The target was the excinuclease ATPase subunit from Campylobacter.

Target sequence: MKRILAVLLLICSFSAAKDEFYEHDIASALESKFAKKYLLKDISLQFSKQTDEELEPVKSQRRSNKYRAVEEDSFGDAVKDPRENNYKESCEYVFVKVLVDLQTAAKNAGKNSVVNIQGNFKDKLLDSKDKFQCVVGNMATAVALKANLK

Starting minibinder sequence: MKKLSYEELKKKAKKLNLSNFENEEDLIEDLVSKIYFAYEEKESDEEIEKVYKKIKKIKSVEELLYLLVWVVKEKEKKNLDLDEVIKKVEKFAQ

Predicted complex (target, then binder):
Amino acid sequence: MKRILAVLLLICSFSAAKDEFYEHDIASALESKFAKKYLLKDISLQFSKQTDEELEPVKSQRRSNKYRAVEEDSFGDAVKDPRENNYKESCEYVFVKVLVDLQTAAKNAGKNSVVNIQGNFKDKLLDSKDKFQCVVGNMATAVALKANLK
Amino acid sequence: MKKLSYEELKKKAKKLNLSNFENEEDLIEDLVSKIYFAYEEKESDEEIEKVYKKIKKIKSVEELLYLLVWVVKEKEKKNLDLDEVIKKVEKFAQ
């Protein structure tokens, strides 16, 4: 009895601690209110690896608890529930903020673009021109990217 | 020891490629993010949340920016203990 309960608790604990991994559209994020507000206009972005040219590497990662809350009306009914679309808004927010970090590095280095943008959460690559990976934990949303400055 | 002015601190932040350091909310978010990624393999989300609650008590943009620059520079040196980060935060939190 007690050994069975201990094994079940370990299994439950392991399963309950996992982050959720989502892929969202880059195009949607670039058209978002966050992109309009935060993206630098003079530093171009190029997604997916397109060249093996030796270029200065850069990476950035962020975690945020923003745009994750259920919004309710005065009767307690949900008007917005981020879970219904896999935390799309939160994911787009964090993704844009990471892109700004990369653009800021480019600007400070006297460069004009951030190229070969790839997902790099815990050194696991996502090479996509259409999707970005977003990691949704119990309390926060995270995005990690690597790229090159040109 | 010479005390850095806010303007000198902003210059250091720019050299570290930090962005959005004029807003209290954005500084708190960035600082917690830096701490989370520095310690995510050793510390639970619950421990990081405790640090977040302490950081939220800091009401000064200048103090938050100082902590952000300090965390980034100490991470470059490696072996920054989370307890050391907490002690530093507590000096600024009430």

All structures and effects on binding described here were computed, not measured.

The first design carried E22D, in a binder loop, and its predicted binding was weaker than that of the starting sequence, which remained the current lead. E22 had made no consistent contact with the target, and the variant could not be placed reliably. The change kept the charge and only shortened the side chain, so the contacts offered no explanation.

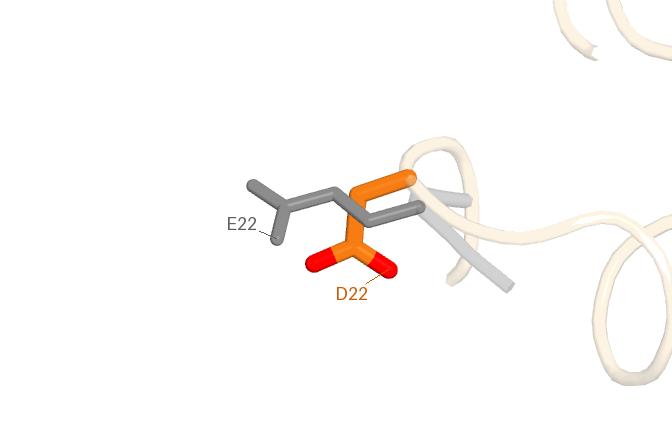
E22D, with the old side chain in gray and the new in orange; target residues, blue in close-ups, are too distant to appear here. Here and below, any dashes link polar atoms that lie close in one sampled model; the text counts only contacts that most of the models share.

E25R, in the binder's second helix, was predicted to destabilize the complex severely. E25 had rested against target K66 and formed a salt bridge with it, whereas the arginine variant had no dependable binding mode. Reversing the charge probably turned attraction to that lysine into repulsion.

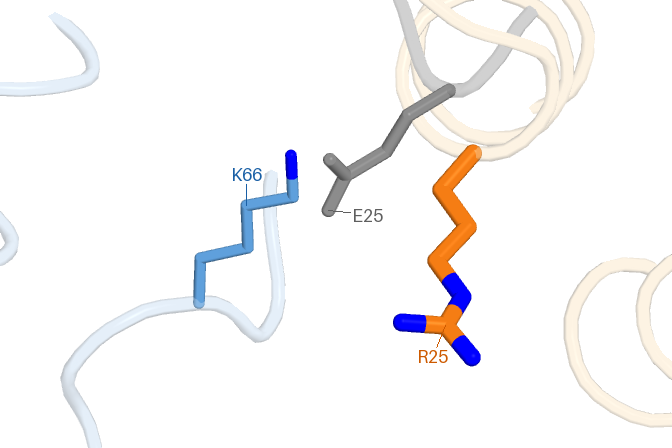
E25R beside target K66.

The calculation strongly disfavored E29L, one turn further along the same helix. The glutamate had lain against target S64 and Y93 and hydrogen bonded to both. Leucine offers similar bulk but no side-chain hydrogen bonding, which may be why the binder's position became uncertain.

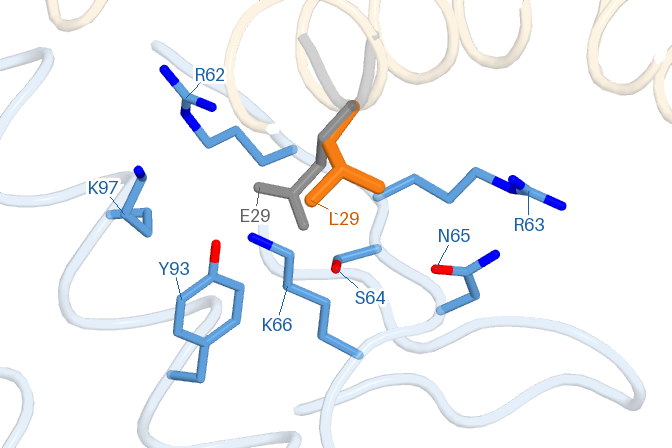
E29L laid onto the earlier design's pose, near target R62, S64 and Y93.

Predicted binding was also much weaker with the more conservative E29Q. Glutamine could in principle have kept the hydrogen bonds to target S64 and Y93, yet no reliable complex emerged. This suggested that the negative charge itself mattered, a reasonable requirement with target R62, K66 and K97 nearby.

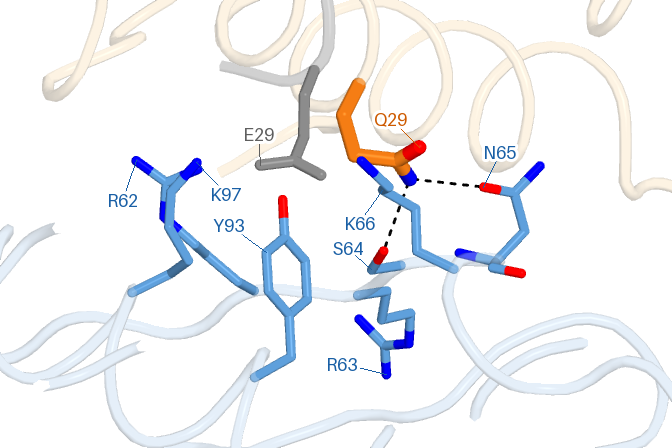
E29Q among target residues including R62, S64, K66, Y93 and K97.

The next design combined K14M in the first helix, N17L in the following loop and Y36A in the second helix, and was predicted to diminish binding greatly. In the current lead, K14 touched target N108, N17 hydrogen bonded to N108 while resting against target A105, and Y36 lay against target R63. The variant could not be positioned with confidence. Losing the amide or the aromatic ring could have contributed, but the effects of the three changes could not be separated.

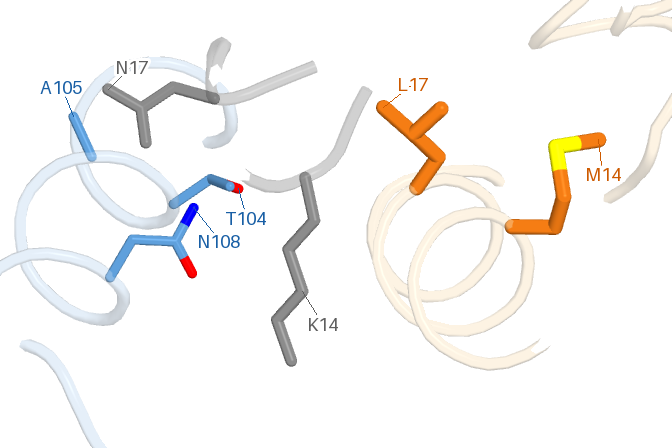
N17L and K14M laid onto the earlier design's pose, with target T104, A105 and N108.

Together, D26N, E29S and Y36F in the second helix were predicted to be very harmful. They removed the charge that D26 had paired with target K97, shortened the side chain that had reached target S64 and Y93, and took the hydroxyl from the ring beside target R63. No trustworthy arrangement resulted. The loss of two acids facing a basic surface was a plausible cause, although neither change was tested alone.

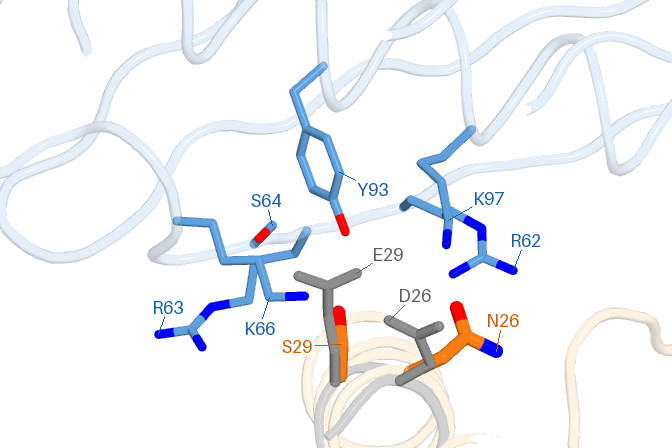
E29S and D26N laid onto the earlier design's pose, near target R62, S64, Y93 and K97.

With E29Y, predicted binding fell sharply. Tyrosine can hydrogen bond, but it is uncharged and much larger than the glutamate that had fitted against target S64 and Y93, and the binder's placement was unresolved. As with glutamine, a polar group was apparently no substitute for the carboxylate.

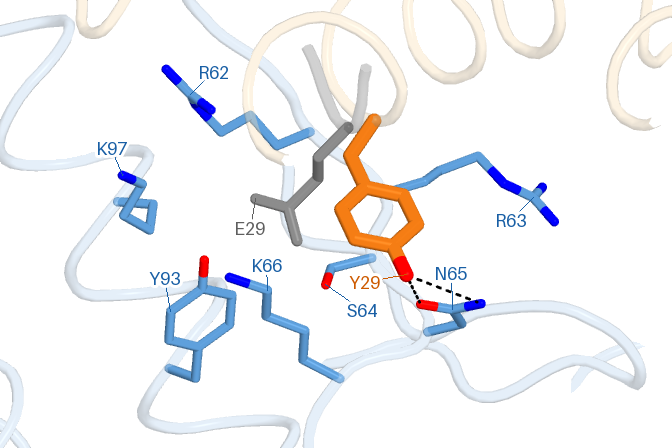
E29Y with surrounding target residues, including S64 and Y93.

A design bearing D26R and S33D in the second helix and D45Y in the third was heavily disfavored by the calculation. Previously, D26 had paired with target K97, S33 had sat against target R62 and hydrogen bonded to the backbone of target R63, and D45 had grazed target M139. The new complex was too uncertain to assign contacts. An arginine facing K97 was a likely liability, though either of the other changes might also have been costly.

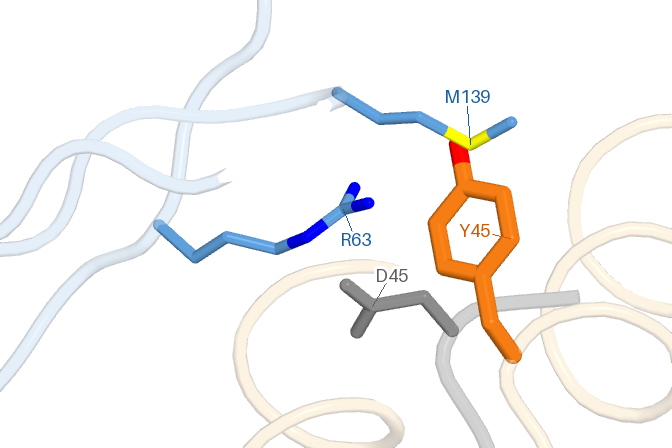
D45Y laid onto the earlier design's pose, beside target R63 and M139.

S33H alone was predicted to destabilize the complex markedly. The small serine had approached closely enough to touch target R62 and bond to the backbone of target R63. A histidine ring may not have fitted that space, consistent with the absence of a well-defined bound position.

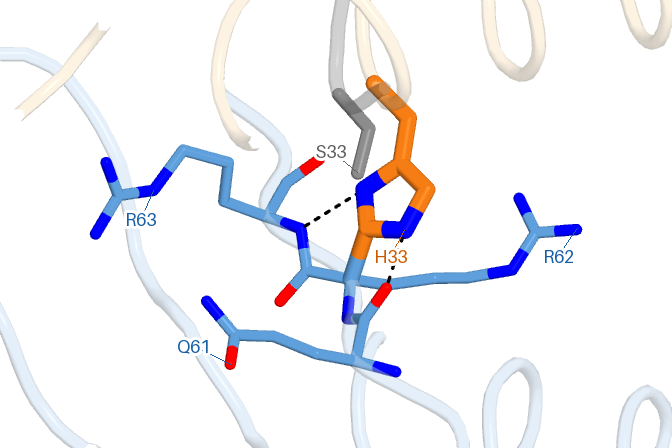
S33H opposite target Q61, R62 and R63.

E29I made predicted binding far weaker. The branched, nonpolar side chain could not reproduce the glutamate's hydrogen bonds to target S64 and Y93, and again no convincing complex was obtained. The replacements tried here differed in size and polarity but all lacked a negative charge, the simplest reading of their shared outcome.

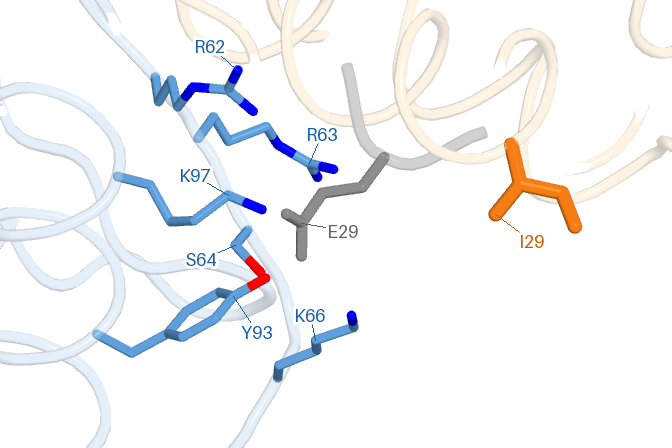
E29I laid onto the earlier design's pose, near target R62, S64 and Y93.

N23D, in the loop before the second helix, was predicted to boost binding greatly, and this design became the current lead. Neither the asparagine nor the aspartate made a persistent contact with the target, although binder S19 gained a hydrogen bond to target R62. Direct contacts at the changed position therefore did not explain the gain. The added charge may have complemented the basic target surface from a distance, or helped to settle the loop.

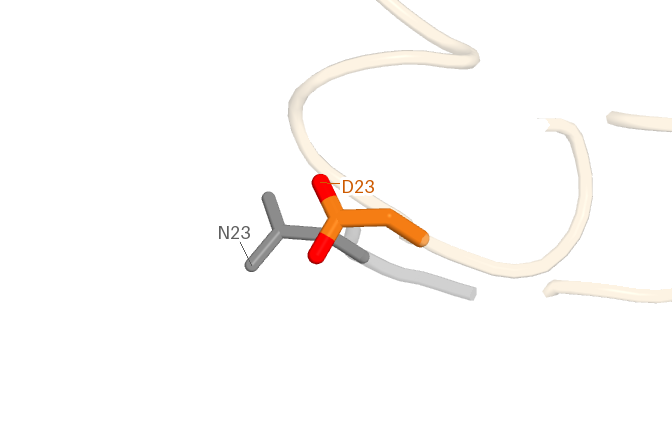
N23D, with no target residue close enough to be drawn.

Added to this new lead, V32L in the second helix was predicted to be very harmful. Valine had lightly brushed target R63, while leucine brushed target N65 instead. Contacts appeared elsewhere, including a salt bridge from binder E41 to target K122, but binder E29 lost a salt bridge to target R62, D30 no longer lay against that arginine, and D45 lost a hydrogen bond to the backbone of target N138. The larger side chain may have shifted the helix away from its better interactions.

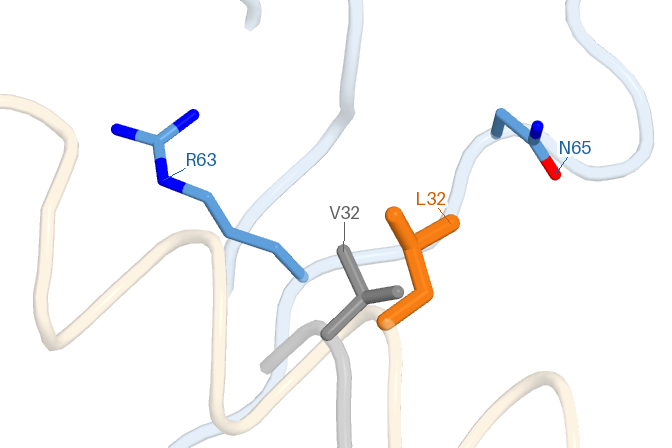
V32L near target R63 and N65.

The combination of K14R, V32T and, in the third helix, E49L gave much weaker predicted binding. R14 retained a backbone hydrogen bond to target N108 but not the lysine's packing, and T32 lost the faint contact with target R63. L49 still lay against target M139, but gave up the glutamate's salt bridge to R63 and hydrogen bond to target N65. Although binder E40 now paired with R63, binder S19 lost its bonds to target R62 and D101, and E29 its bridge to R62. The polar network seemed to have suffered, but no single change could be blamed.

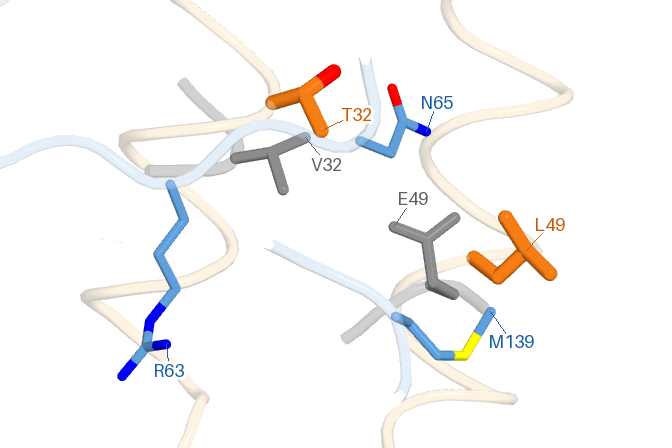
E49L and V32T with target R63, N65 and M139.

The calculation favored D30Q, in the second helix, which joined N23D in the current lead. Aspartate had pressed against target R62 and formed a salt bridge, whereas glutamine only skimmed it. Binder E40 and Y52 gained packing against target K122 and N65, respectively, while the hydrogen bonds from binder N17 to target N108 and from binder S19 to R62 disappeared. These mixed exchanges did not clearly explain the improvement, but they suggested that this salt bridge was dispensable, perhaps because other binder acids lay near R62.

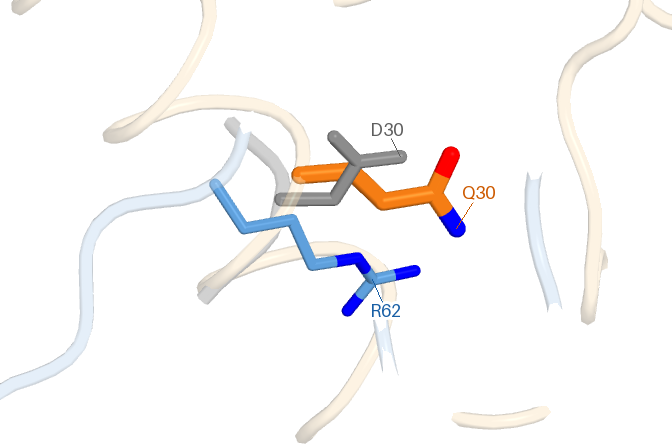
D30Q beside target R62.

F37Q, later in the second helix, was predicted to diminish binding substantially. The phenylalanine had nestled against target Q61, R62 and F121, while glutamine kept only a marginal contact with Q61. Binder D45 also lost its interactions with target R63, and binder E40 traded packing against target K122 for a salt bridge to R63. A flexible amide probably could not replace the broad nonpolar face of the ring.

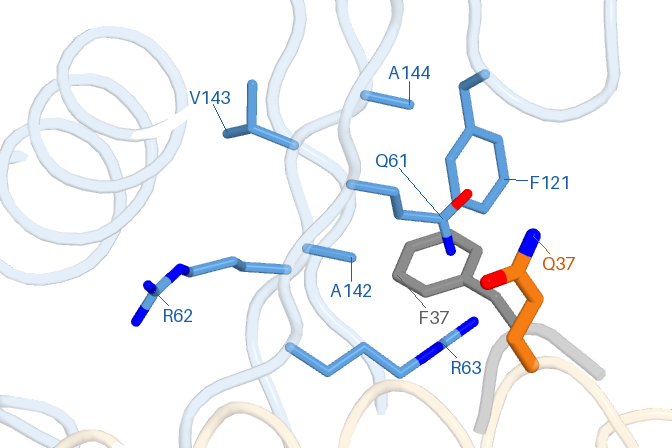
F37Q among target residues including Q61, R62 and F121.

Predicted binding dropped steeply with E25Q. The salt bridge to target K66 gave way to a glancing contact, binder E29 ceased to lie against target S64, and binder D45 lost its links to target R63. Since both neutralizing and reversing the charge were unfavorable, this position appeared to need an acid.

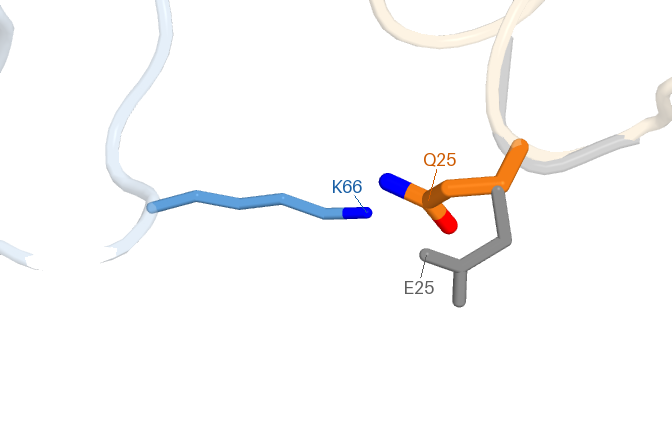
E25Q next to target K66.

A design with the loop changes E43V and K78G, plus K73L in the fourth helix, was predicted to stabilize the complex, and all three were carried into the current lead. None of these positions contacted the target consistently, before or after. Elsewhere, hydrogen bonds formed from binder K14 and N17 to target N108 and from binder S19 to target R62, while binder E46 lost its packing against target M139. The benefit was presumably indirect, perhaps through the binder's own conformation, and could not be assigned to any one change.

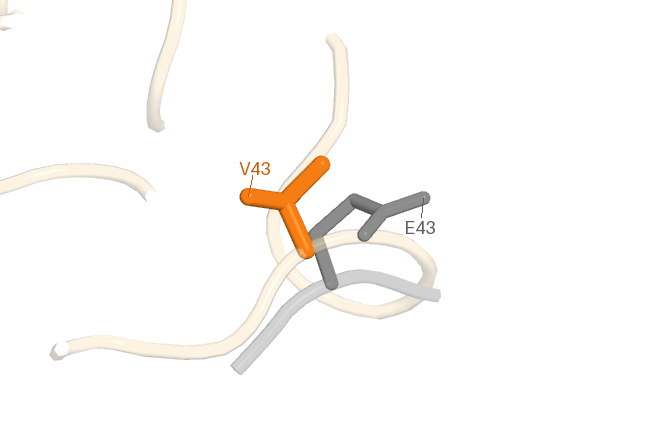
E43V, with no target residue near enough to be shown.

E41D, in the second helix, left predicted binding essentially unchanged and was not kept. The glutamate had only just reached target K122, whereas the aspartate formed a salt bridge with it. That pairing may have added little because binder E40 already engaged the same lysine in the current lead.

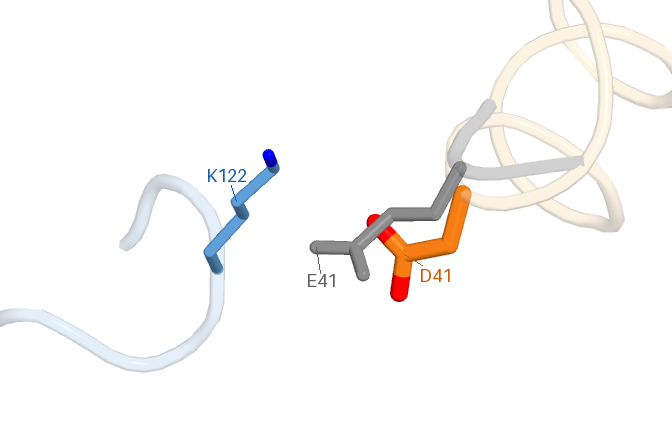
E41D beside target K122.

The best design overall thus carried N23D, D30Q, E43V, K73L and K78G. Its predicted binding was far stronger than that of the starting minibinder, and its interface was modelled with confidence.

Final sequence: MKKLSYEELKKKAKKLNLSNFEDEEDLIEQLVSKIYFAYEEKVSDEEIEKVYKKIKKIKSVEELLYLLVWVVLEKEKGNLDLDEVIKKVEKFAQ

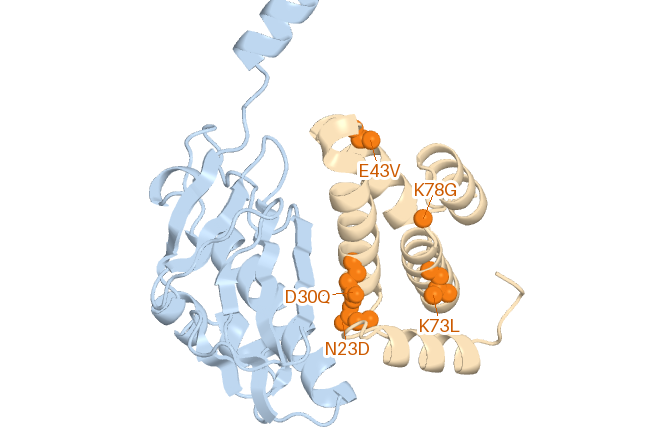
The whole final complex, with the target in pale blue, the binder in pale orange and side chains that differ from the start as orange spheres.

For this target, the predictions favored a binder that presented well-placed acids to a surface rich in arginine and lysine. The clearest case was glutamate at binder position 29, which in the final complex paired with target R62 and hydrogen bonded to target S64 and Y93. An acid was also preferred at position 25, although its bridge to target K66 was not among the final contacts. On the same helix, single changes supported a small polar residue at 33, beside the backbone of target R63, an aromatic ring at 37, against target Q61, R62 and F121, and valine over leucine at 32.

Other positions contributed to the modelled interface without being tested singly. Binder D26 and E40 paired with target K97 and K122, respectively, while binder D45 and E49 paired with target R63 and lay against target M139. Binder Y36 and I48 also packed against R63, and binder K14, N17 and S19 met the target helix bearing D101 and N108.

The calculations argued against neutralizing positions 25 or 29, placing positive charge opposite the target's lysines, enlarging residues 32 or 33, or exchanging the ring at 37 for an amide. They did not reward every salt bridge, since glutamine was preferred to aspartate at 30 and a new pairing at 41 made no appreciable difference. They favored keeping the central contacts intact while adjusting positions outside direct contact, most clearly with aspartate at 23.